Mutating a minibinder against a bacterial molybdenum cofactor carrier

The target is a bacterial molybdenum cofactor carrier, with the sequence: MSRFPEQLRRKEQGEEDSYFARRDRELVQALAAAPRVVSGGQSGVDRAALDAALALRLSCGGWCPRGRRAEDGVIAARYPLRETPSADYPERTAWNVRDSDATLILCRGAPRGGTALTLRLAREQGRAVLVCDLEGEPAIAPVLDWLVDEGVRVLNCAGPRESGAPGIECAARAWFADLFAAWRIALERDAGR

The starting minibinder is: MIYDPIYSKAFKVYRKLIRKYGIKDPEKARELYKEKMREARRKELSEEEAIKMAKELIEELRK

Backbone model:
């Protein structure tokens, strides 16, 4: 006799547990829909992306080399980056391409050096990649459409270091701020539907 | 402006079917979808072929 009431409570508890598990998955899915920006933390475009994301309180991160190396010294602790096993720039570049949905490259002129490596790695991995030449003063709308049409949640941002394109960090920061603000709104509208 | 193929229609189909069938593990489905689209890009498949891959993925996930 006591086993019937206990089995009934287990069934009702199981249905309640299933409801809470479903609610938890829905909450995790809603949070996972929020945009996330990753980069290697280097001066220039990488830093600009992180600065813009932090200013907008967007999730950001990415892989940096062991020792938090960059051309301008040790990357400041406020940038929430994880270190790759080696201090080599190519390794952390490959890991950021791998651990993102898509790669956006901002540059002036054709991609060269480490930026060209990023483009090659994205193509080799079949990752969505877009190269945007800041000399053309590009509108953000086509890039936003690309982010939406590719279903991007985690965006890897790449481009030259500051020494390779002087002034690019400041220009990219302003441009990213506009893009990321619009991207968050677009994803919130999509999730609320 | 240099970009590789965009499979926007495949993504719309994928999202519609995920919602229609209530796939139990949507985060796993998303990862598998992204893997399929990476394969499609490496093979330079058409958008129609990418749509077919998305539909086949959802059909497998319904089992």
């Amino acid at each position: 006799m006591s086993r019937f009431p206990e089995q009934l409570r287990r069934k009702e508890q199981g249905e309640e547990d299933s409801y809470f598990a479903r609610r938890d998955r829905e909450l995790v899915q809603a949070l996972a829909a929020a945009p996330r920006v990753v980069s290697g933390g280097q001066s220039g475009v990488d830093r600009a992306a992180l600065d813009a994301a932090l200013a907008l309180r967007l999730s950001c991160g990415g892989w940096c080399p062991r020792g938090r190396r960059a051309e301008d010294g040790v990357i400041a602790a406020r940038y929430p980056l994880r270190e790759t096993p080696s201090a080599d720039y190519p390794e952390r570049t490959a890991w950021n391409v791998r651990d993102s949905d898509a790669t956006l490259i901002l540059c002036r002129g054709a991609p060269r050096g480490g930026t060209a490596l990023t483009l090659r790695l994205a193509r080799e991995q079949g990752r969505a990649v877009l190269v945007c030449d800041l000399e053309g003063e590009p509108a953000i709308a086509p890039v936003l459409d690309w982010l939406v049409d590719e279903g991007v949640r985690v965006l890897n941002c790449a481009g030259p270091r500051e020494s390779g394109a002087p002034g690019i960090e400041c220009a990219a920061r302003a441009w990213f701020a506009d893009l990321f603000a619009a991207w968050r709104i677009a994803l919130e509208r999509d999730a609320g539907r | 402006m240099i970009y590789d193929p965009i499979y926007s229609k495949a993504f719309k189909v994928y999202r519609k079917l995920i919602r229609k069938y209530g796939i139990k593990d949507p985060e796993k489905a998303r990862e598998l979808y992204k893997e399929k689209m990476r394969e499609a890009r490496r093979k330079e498949l058409s958008e129609e072929e990418a749509i077919k891959m998305a539909k086949e993925l959802i059909e497998e996930l319904r089992k």

All structures and outcomes here are computed predictions, untested by experiment.

Round 1. Would the R42Q variant lose grip on the target? Yes, its grip is predicted to loosen. Binder Arg42, in the second helix, rests against target Gln125 and hydrogen bonds to its backbone. Glutamine instead bonds to the backbone of target Glu124 and touches Gly126. The longer arginine may fit this helix end better, and the starting design remains the parent for the next mutation.

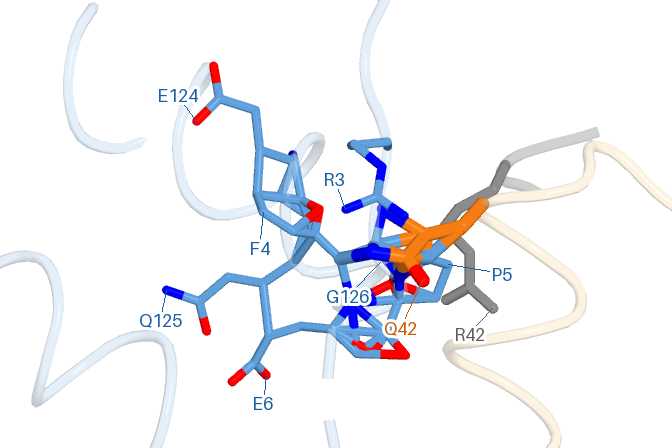
R42Q, with the old side chain gray, the new one orange and target residues blue, including Glu124, Gln125 and Gly126. The close-ups each come from a single predicted structure, whose polar contacts are dashed; the text counts only contacts that most of the models share.

Round 2. How does a variant with R38Y and R41D compare with the parent? It probably falls far short, and no reliable bound pose emerges. In the parent's second helix, Arg38 lies against target Gly126 and Arg127, while Arg41 touches target Gly126 and Ala128 and forms a salt bridge with Glu150. A short, negative aspartate could repel that glutamate, though the two mutations cannot be judged separately.

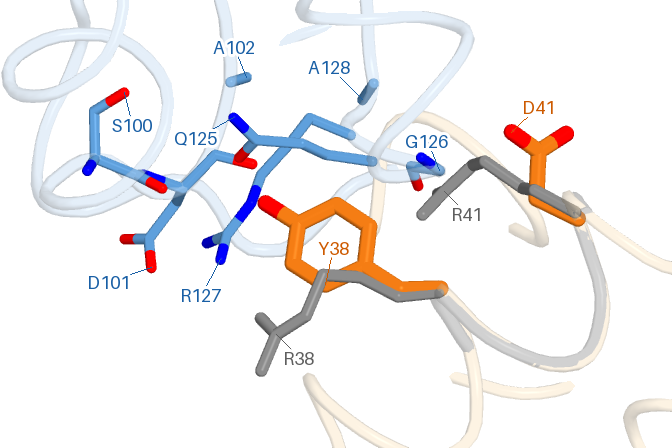
R38Y and R41D laid onto the parent's pose, near target Asp101, Gly126, Arg127 and Ala128.

Round 3. What would you expect Y7V to do to binding strength, if anything? The prediction is a large loss. Binder Tyr7, in the loop before the first helix, only grazes target Asp149 and Glu150, yet the valine variant cannot be placed with confidence. Such light contacts do not explain the result; perhaps the loop needs tyrosine to hold its shape.

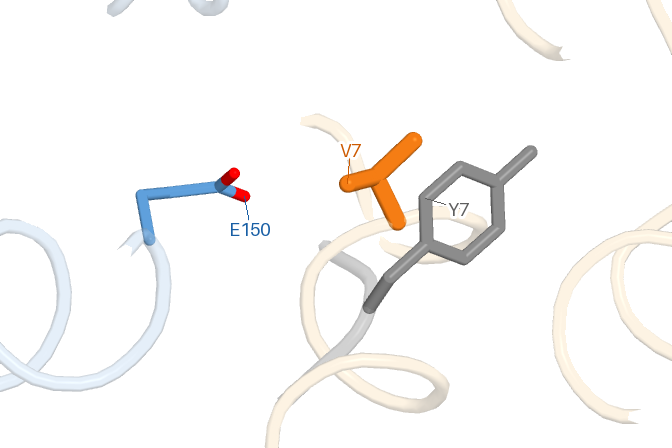
Y7V beside target Glu150.

Round 4. If I6E and F11A were made together, would the binder's hold slip? Yes, the modelled hold is far weaker, with no dependable pose. Binder Ile6 sits against target Trp146 and Glu150, and Phe11, in the binder's first helix, covers target Gly151. Placing a negative charge near Glu150 could hurt, as could removing a broad aromatic ring.

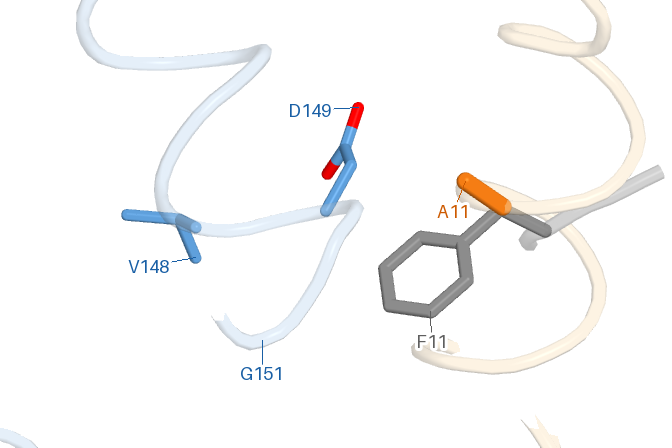
F11A with target Val148, Asp149 and Gly151.

Round 5. How do I6K and R30I together measure up to the parent? They probably outperform it. Binder Arg30, in the second helix, pairs with target Asp101 but also crowds the like-charged Arg153. Isoleucine instead meets target Ala30 and Leu31, while the binder's first helix gains contacts with target Leu27 and Leu31. Lys6 gives up the binder loop's packing on target Trp146 and Glu150, and binder Glu27 loses its salt bridge to target Arg153. Less repulsion and new nonpolar packing may outweigh the losses, though neither mutation is tested alone. Both enter the parent.

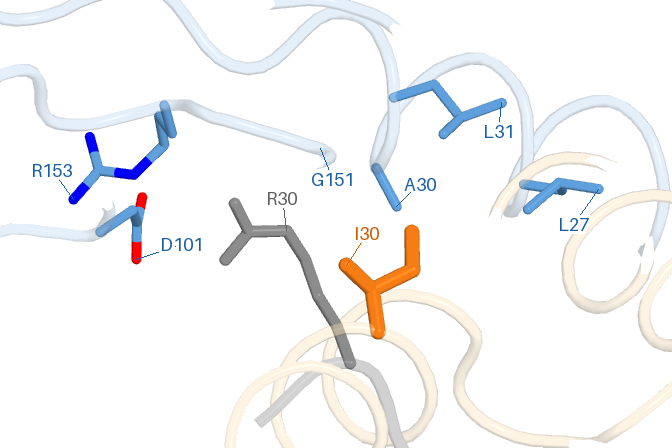
R30I among target Leu27, Ala30, Leu31, Asp101 and Arg153.

Round 6. What might G22Y and R41M do to the strength of binding? They are expected to weaken it sharply, leaving the pose uncertain. Binder Gly22, in a loop, makes a backbone hydrogen bond to target Arg23, and tyrosine may not allow the same backbone shape. Methionine, meanwhile, is long but lacks the charge that pairs binder Arg41 with target Glu150. Either change could be responsible.

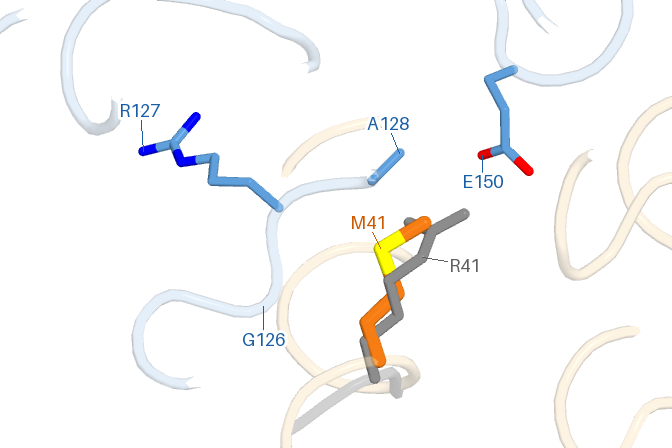
R41M laid onto the parent's pose, by target Gly126, Arg127, Ala128 and Glu150.

Round 7. Would Y14F cost the binder any grip? Yes, its computed grip loosens. Neither tyrosine nor phenylalanine at this first-helix position keeps a steady contact with the target. Elsewhere, binder Arg19 loses a salt bridge to target Asp24, binder Gly22 its bond to target Arg23, and binder Ile30 its contact with target Ala30. Removing the hydroxyl appears to act indirectly, and the parent stands.

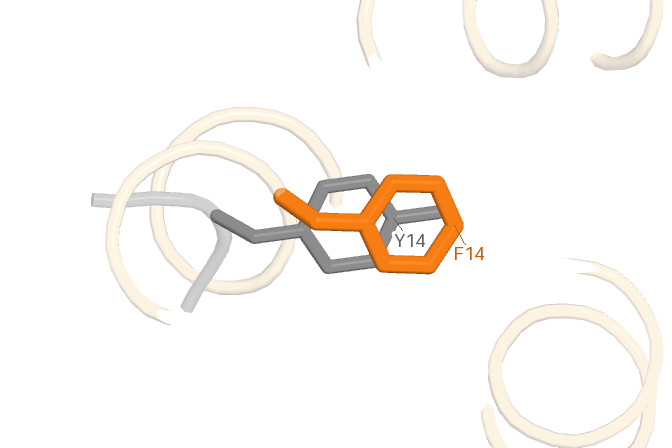
Y14F, with no target residue close enough to draw.

Round 8. How does Y33L fare against the parent? It probably does about as well. Position 33, in the binder's second helix, has no lasting target contact with either side chain, but the pose shifts. Binder Ser8 and Phe11 gain contact with target Glu150, and binder Lys12 with target Asp149. In exchange, binder Phe11 and Arg15 leave target Leu31, and Arg15 loses its salt bridge to target Asp190. The changes seem to cancel, and the parent is kept.

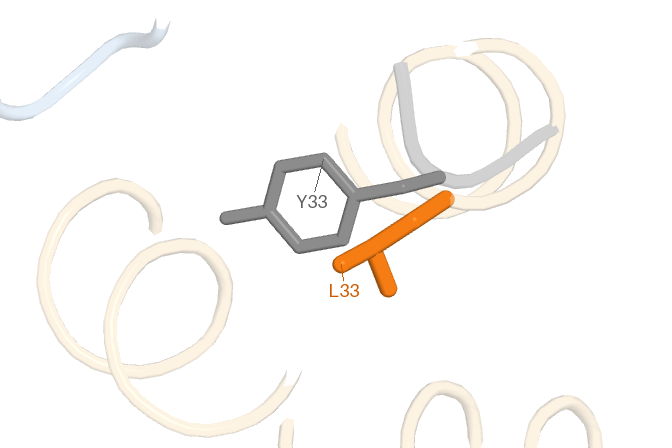
Y33L, with no target residue within drawing range.

Round 9. What effect on binding would you expect from Y14F and Y33L combined? They are predicted to strengthen it. Neither position engages the target steadily, before or after. However, binder Phe11 moves from target Leu31 and Gly151 to Glu150, and binder Arg15 trades target Leu31 for hydrogen bonds to the backbone of Val148 and Asp149. Repacking within the binder may present its first helix better. A harmful mutation and a neutral one can thus help as a pair, and both join the parent.

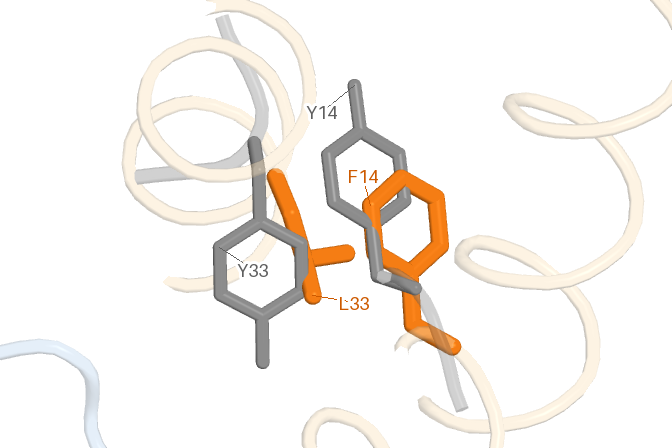
Y14F and Y33L, with no target residue near enough to show.

Round 10. If the binder carried M1Q and E31R, would its grip loosen? Yes, greatly, according to the prediction, which finds no trustworthy pose. Binder Met1 lies on a nonpolar patch of target Leu130, Pro142 and Val143, which should suit polar glutamine less well. Binder Glu31, in the second helix, sits near the like-charged target Asp101, so arginine looks attractive there, but this pair cannot reveal its individual effect.

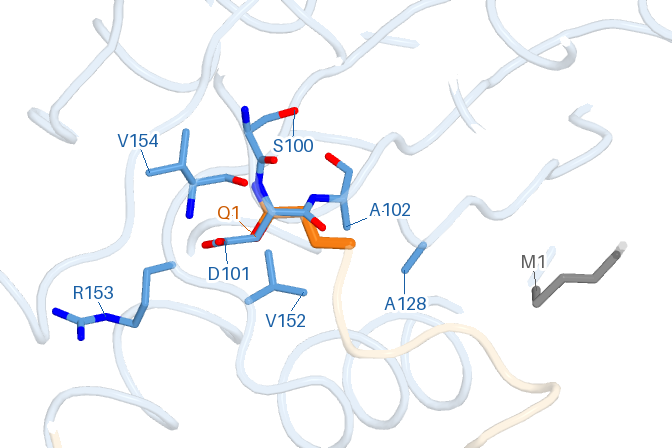
M1Q laid onto the parent's pose, with target residues including Ala102, Leu104, Leu155 and Phe176.

Round 11. Where does a variant with S8R and E27W stand relative to the parent? Probably far below it. Binder Ser8, in the first helix, hydrogen bonds with target Glu150, and arginine exchanges that bonding for a salt bridge to Asp149. Binder Glu27, in the second helix, again pairs with target Arg153 in this parent, whereas tryptophan simply leans on Arg153 and Ala33. The new contacts apparently fail to repay the polar ones lost, though the cost cannot be divided between the mutations.

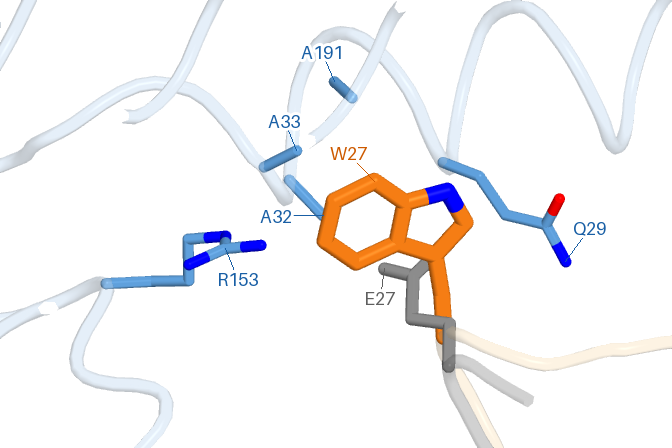
E27W with target Gln29, Ala32, Ala33 and Arg153.

Round 12. How would you expect binding to respond to I2V and R41N? It is predicted to become much weaker, with no well-defined pose. Binder Ile2, in the strand, pairs with target Val131 through a backbone hydrogen bond that valine could also make. Asparagine lacks the reach and charge with which binder Arg41 meets target Glu150, making it the likelier cause, although this round alone cannot show that.

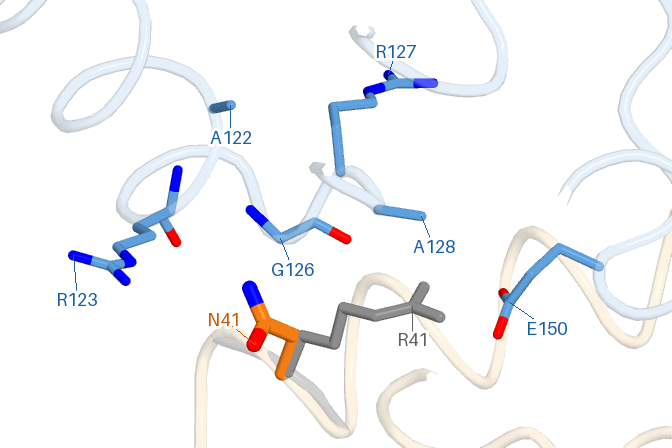
R41N laid onto the parent's pose, near target Arg123, Gly126, Ala128 and Glu150.

Round 13. Would K34N with R38Q loosen the binder's hold? Yes, the computed hold falls steeply, and the binder's placement becomes unclear. From the second helix, binder Lys34 and Arg38 both form salt bridges with target Asp101. The lysine also bonds to the backbone of target Gly151, and the arginine lies along target Gly126 and Arg127. Two shorter, neutral amides presumably leave Asp101 without these charged partners, though either loss might dominate.

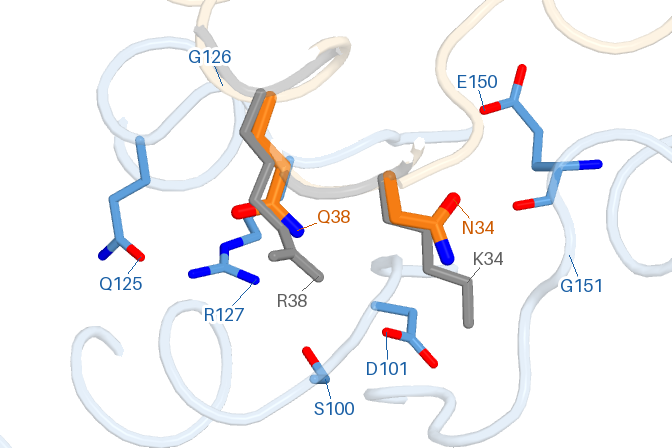
K34N and R38Q laid onto the parent's pose, by target Asp101, Gly126, Arg127 and Gly151.

Round 14. How does I2V alone compare with the parent? It probably does better. Valine keeps the same backbone hydrogen bond to target Val131, so the contacts do not explain the gain. This variant differs from that of round 12 only at binder position 41, which points to R41N as the source of that loss. I2V is carried into the parent.

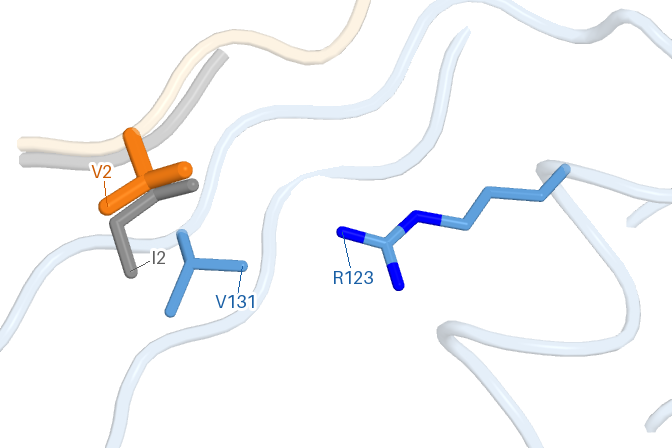
I2V beside target Arg123 and Val131.

Round 15. What, if anything, should R41V do to binding strength? It is expected to weaken it severely, and no convincing pose remains. Binder Arg41 lies across target Gly126 and Ala128 and pairs with Glu150. Valine is short and uncharged, and its result suggests that length and positive charge matter here, consistent with the variants carrying aspartate, methionine and asparagine.

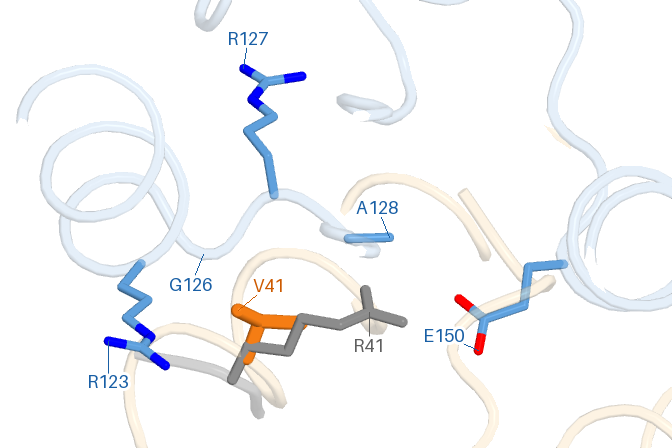
R41V laid onto the parent's pose, near target Gly126, Arg127, Ala128 and Glu150.

Round 16. If S8Y were made, would the binder lose grip? Yes, its predicted grip becomes far looser, and the pose is unresolved. Binder Ser8 nestles against target Asp149 and has a backbone hydrogen bond with Glu150. A bulky ring may prevent so close an approach, which would also fit the result with arginine in round 11.

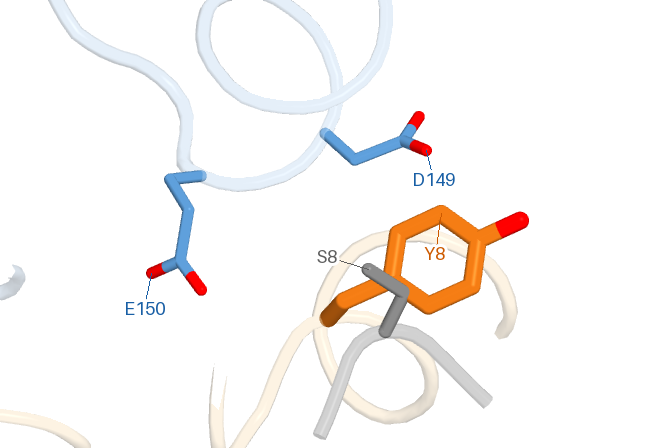
S8Y next to target Asp149 and Glu150.

Round 17. How does the pair M1E and K34M rate against the parent? It probably does far worse, with no credible bound arrangement. Glutamate puts a charge where binder Met1 touches target Leu130, Cys132, Pro142 and Val143. Methionine removes the amino group that lets binder Lys34 bond with target Asp101 and the Gly151 backbone. Either mismatch could account for the drop, and neither mutation is kept.

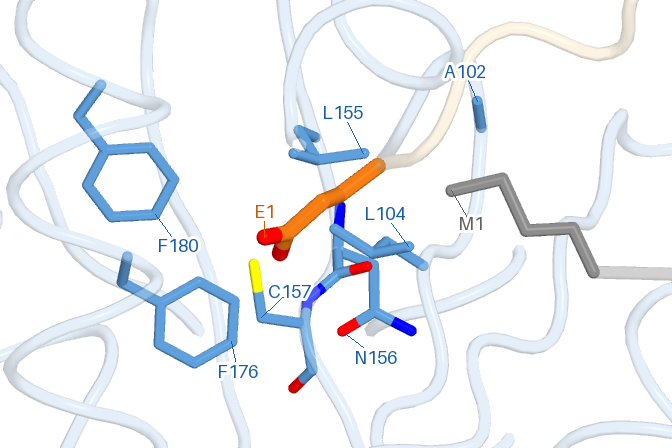
M1E laid onto the parent's pose, with target residues including Ala102, Leu104, Leu155 and Phe176.

The best design is that of round 14, which carries I2V, I6K, Y14F, R30I and Y33L. It is predicted to be far better than the start, with a confidently modelled interface.

Its sequence is: MVYDPKYSKAFKVFRKLIRKYGIKDPEKAIELLKEKMREARRKELSEEEAIKMAKELIEELRK

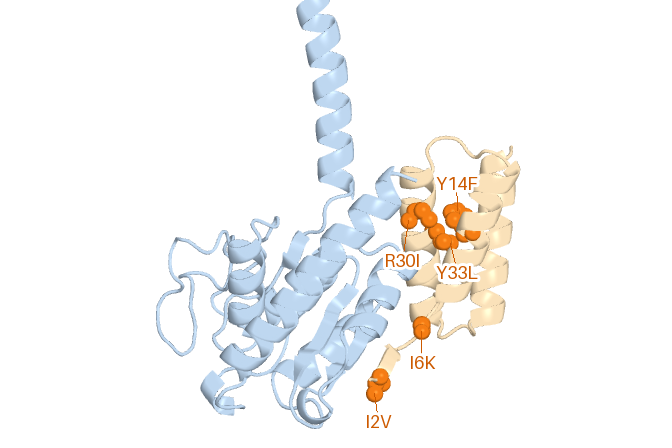
The final complex, with the target pale blue, the binder pale orange and the side chains that differ from the start as orange spheres.

The predictions favor a binder whose short strand pairs with the target's, joining binder Val2 and Asp4 to target Val131 and Val129 through the backbone. Binder Asp4 also forms a salt bridge with target Arg123. Alongside, nonpolar Met1 and aromatic Tyr3 of the binder cover the target patch around Leu130, Val143 and Trp146. Facing target Val148 to Glu150, the favored binder has Tyr7, a small Ser8, an aromatic Phe11 and positive Lys12 and Arg15.

On the binder's second helix, the predictions favor long, positive side chains: Lys34 for target Asp101 and Gly151, Arg38 along target Gly126 and Arg127, Arg41 for target Glu150, and Arg42 at target Gln125. The case is clearest for Arg41, while Met1, Phe11, Lys34 and Arg38 change only in paired mutations. Binder Lys6 with Ile30, and Phe14 with Leu33, are favored as pairs, though none is a steady part of the final interface. The predictions argue against shortening or neutralizing those positive side chains, adding bulk at binder position 8, replacing Tyr7 with valine and, less certainly, making position 1 polar or charged.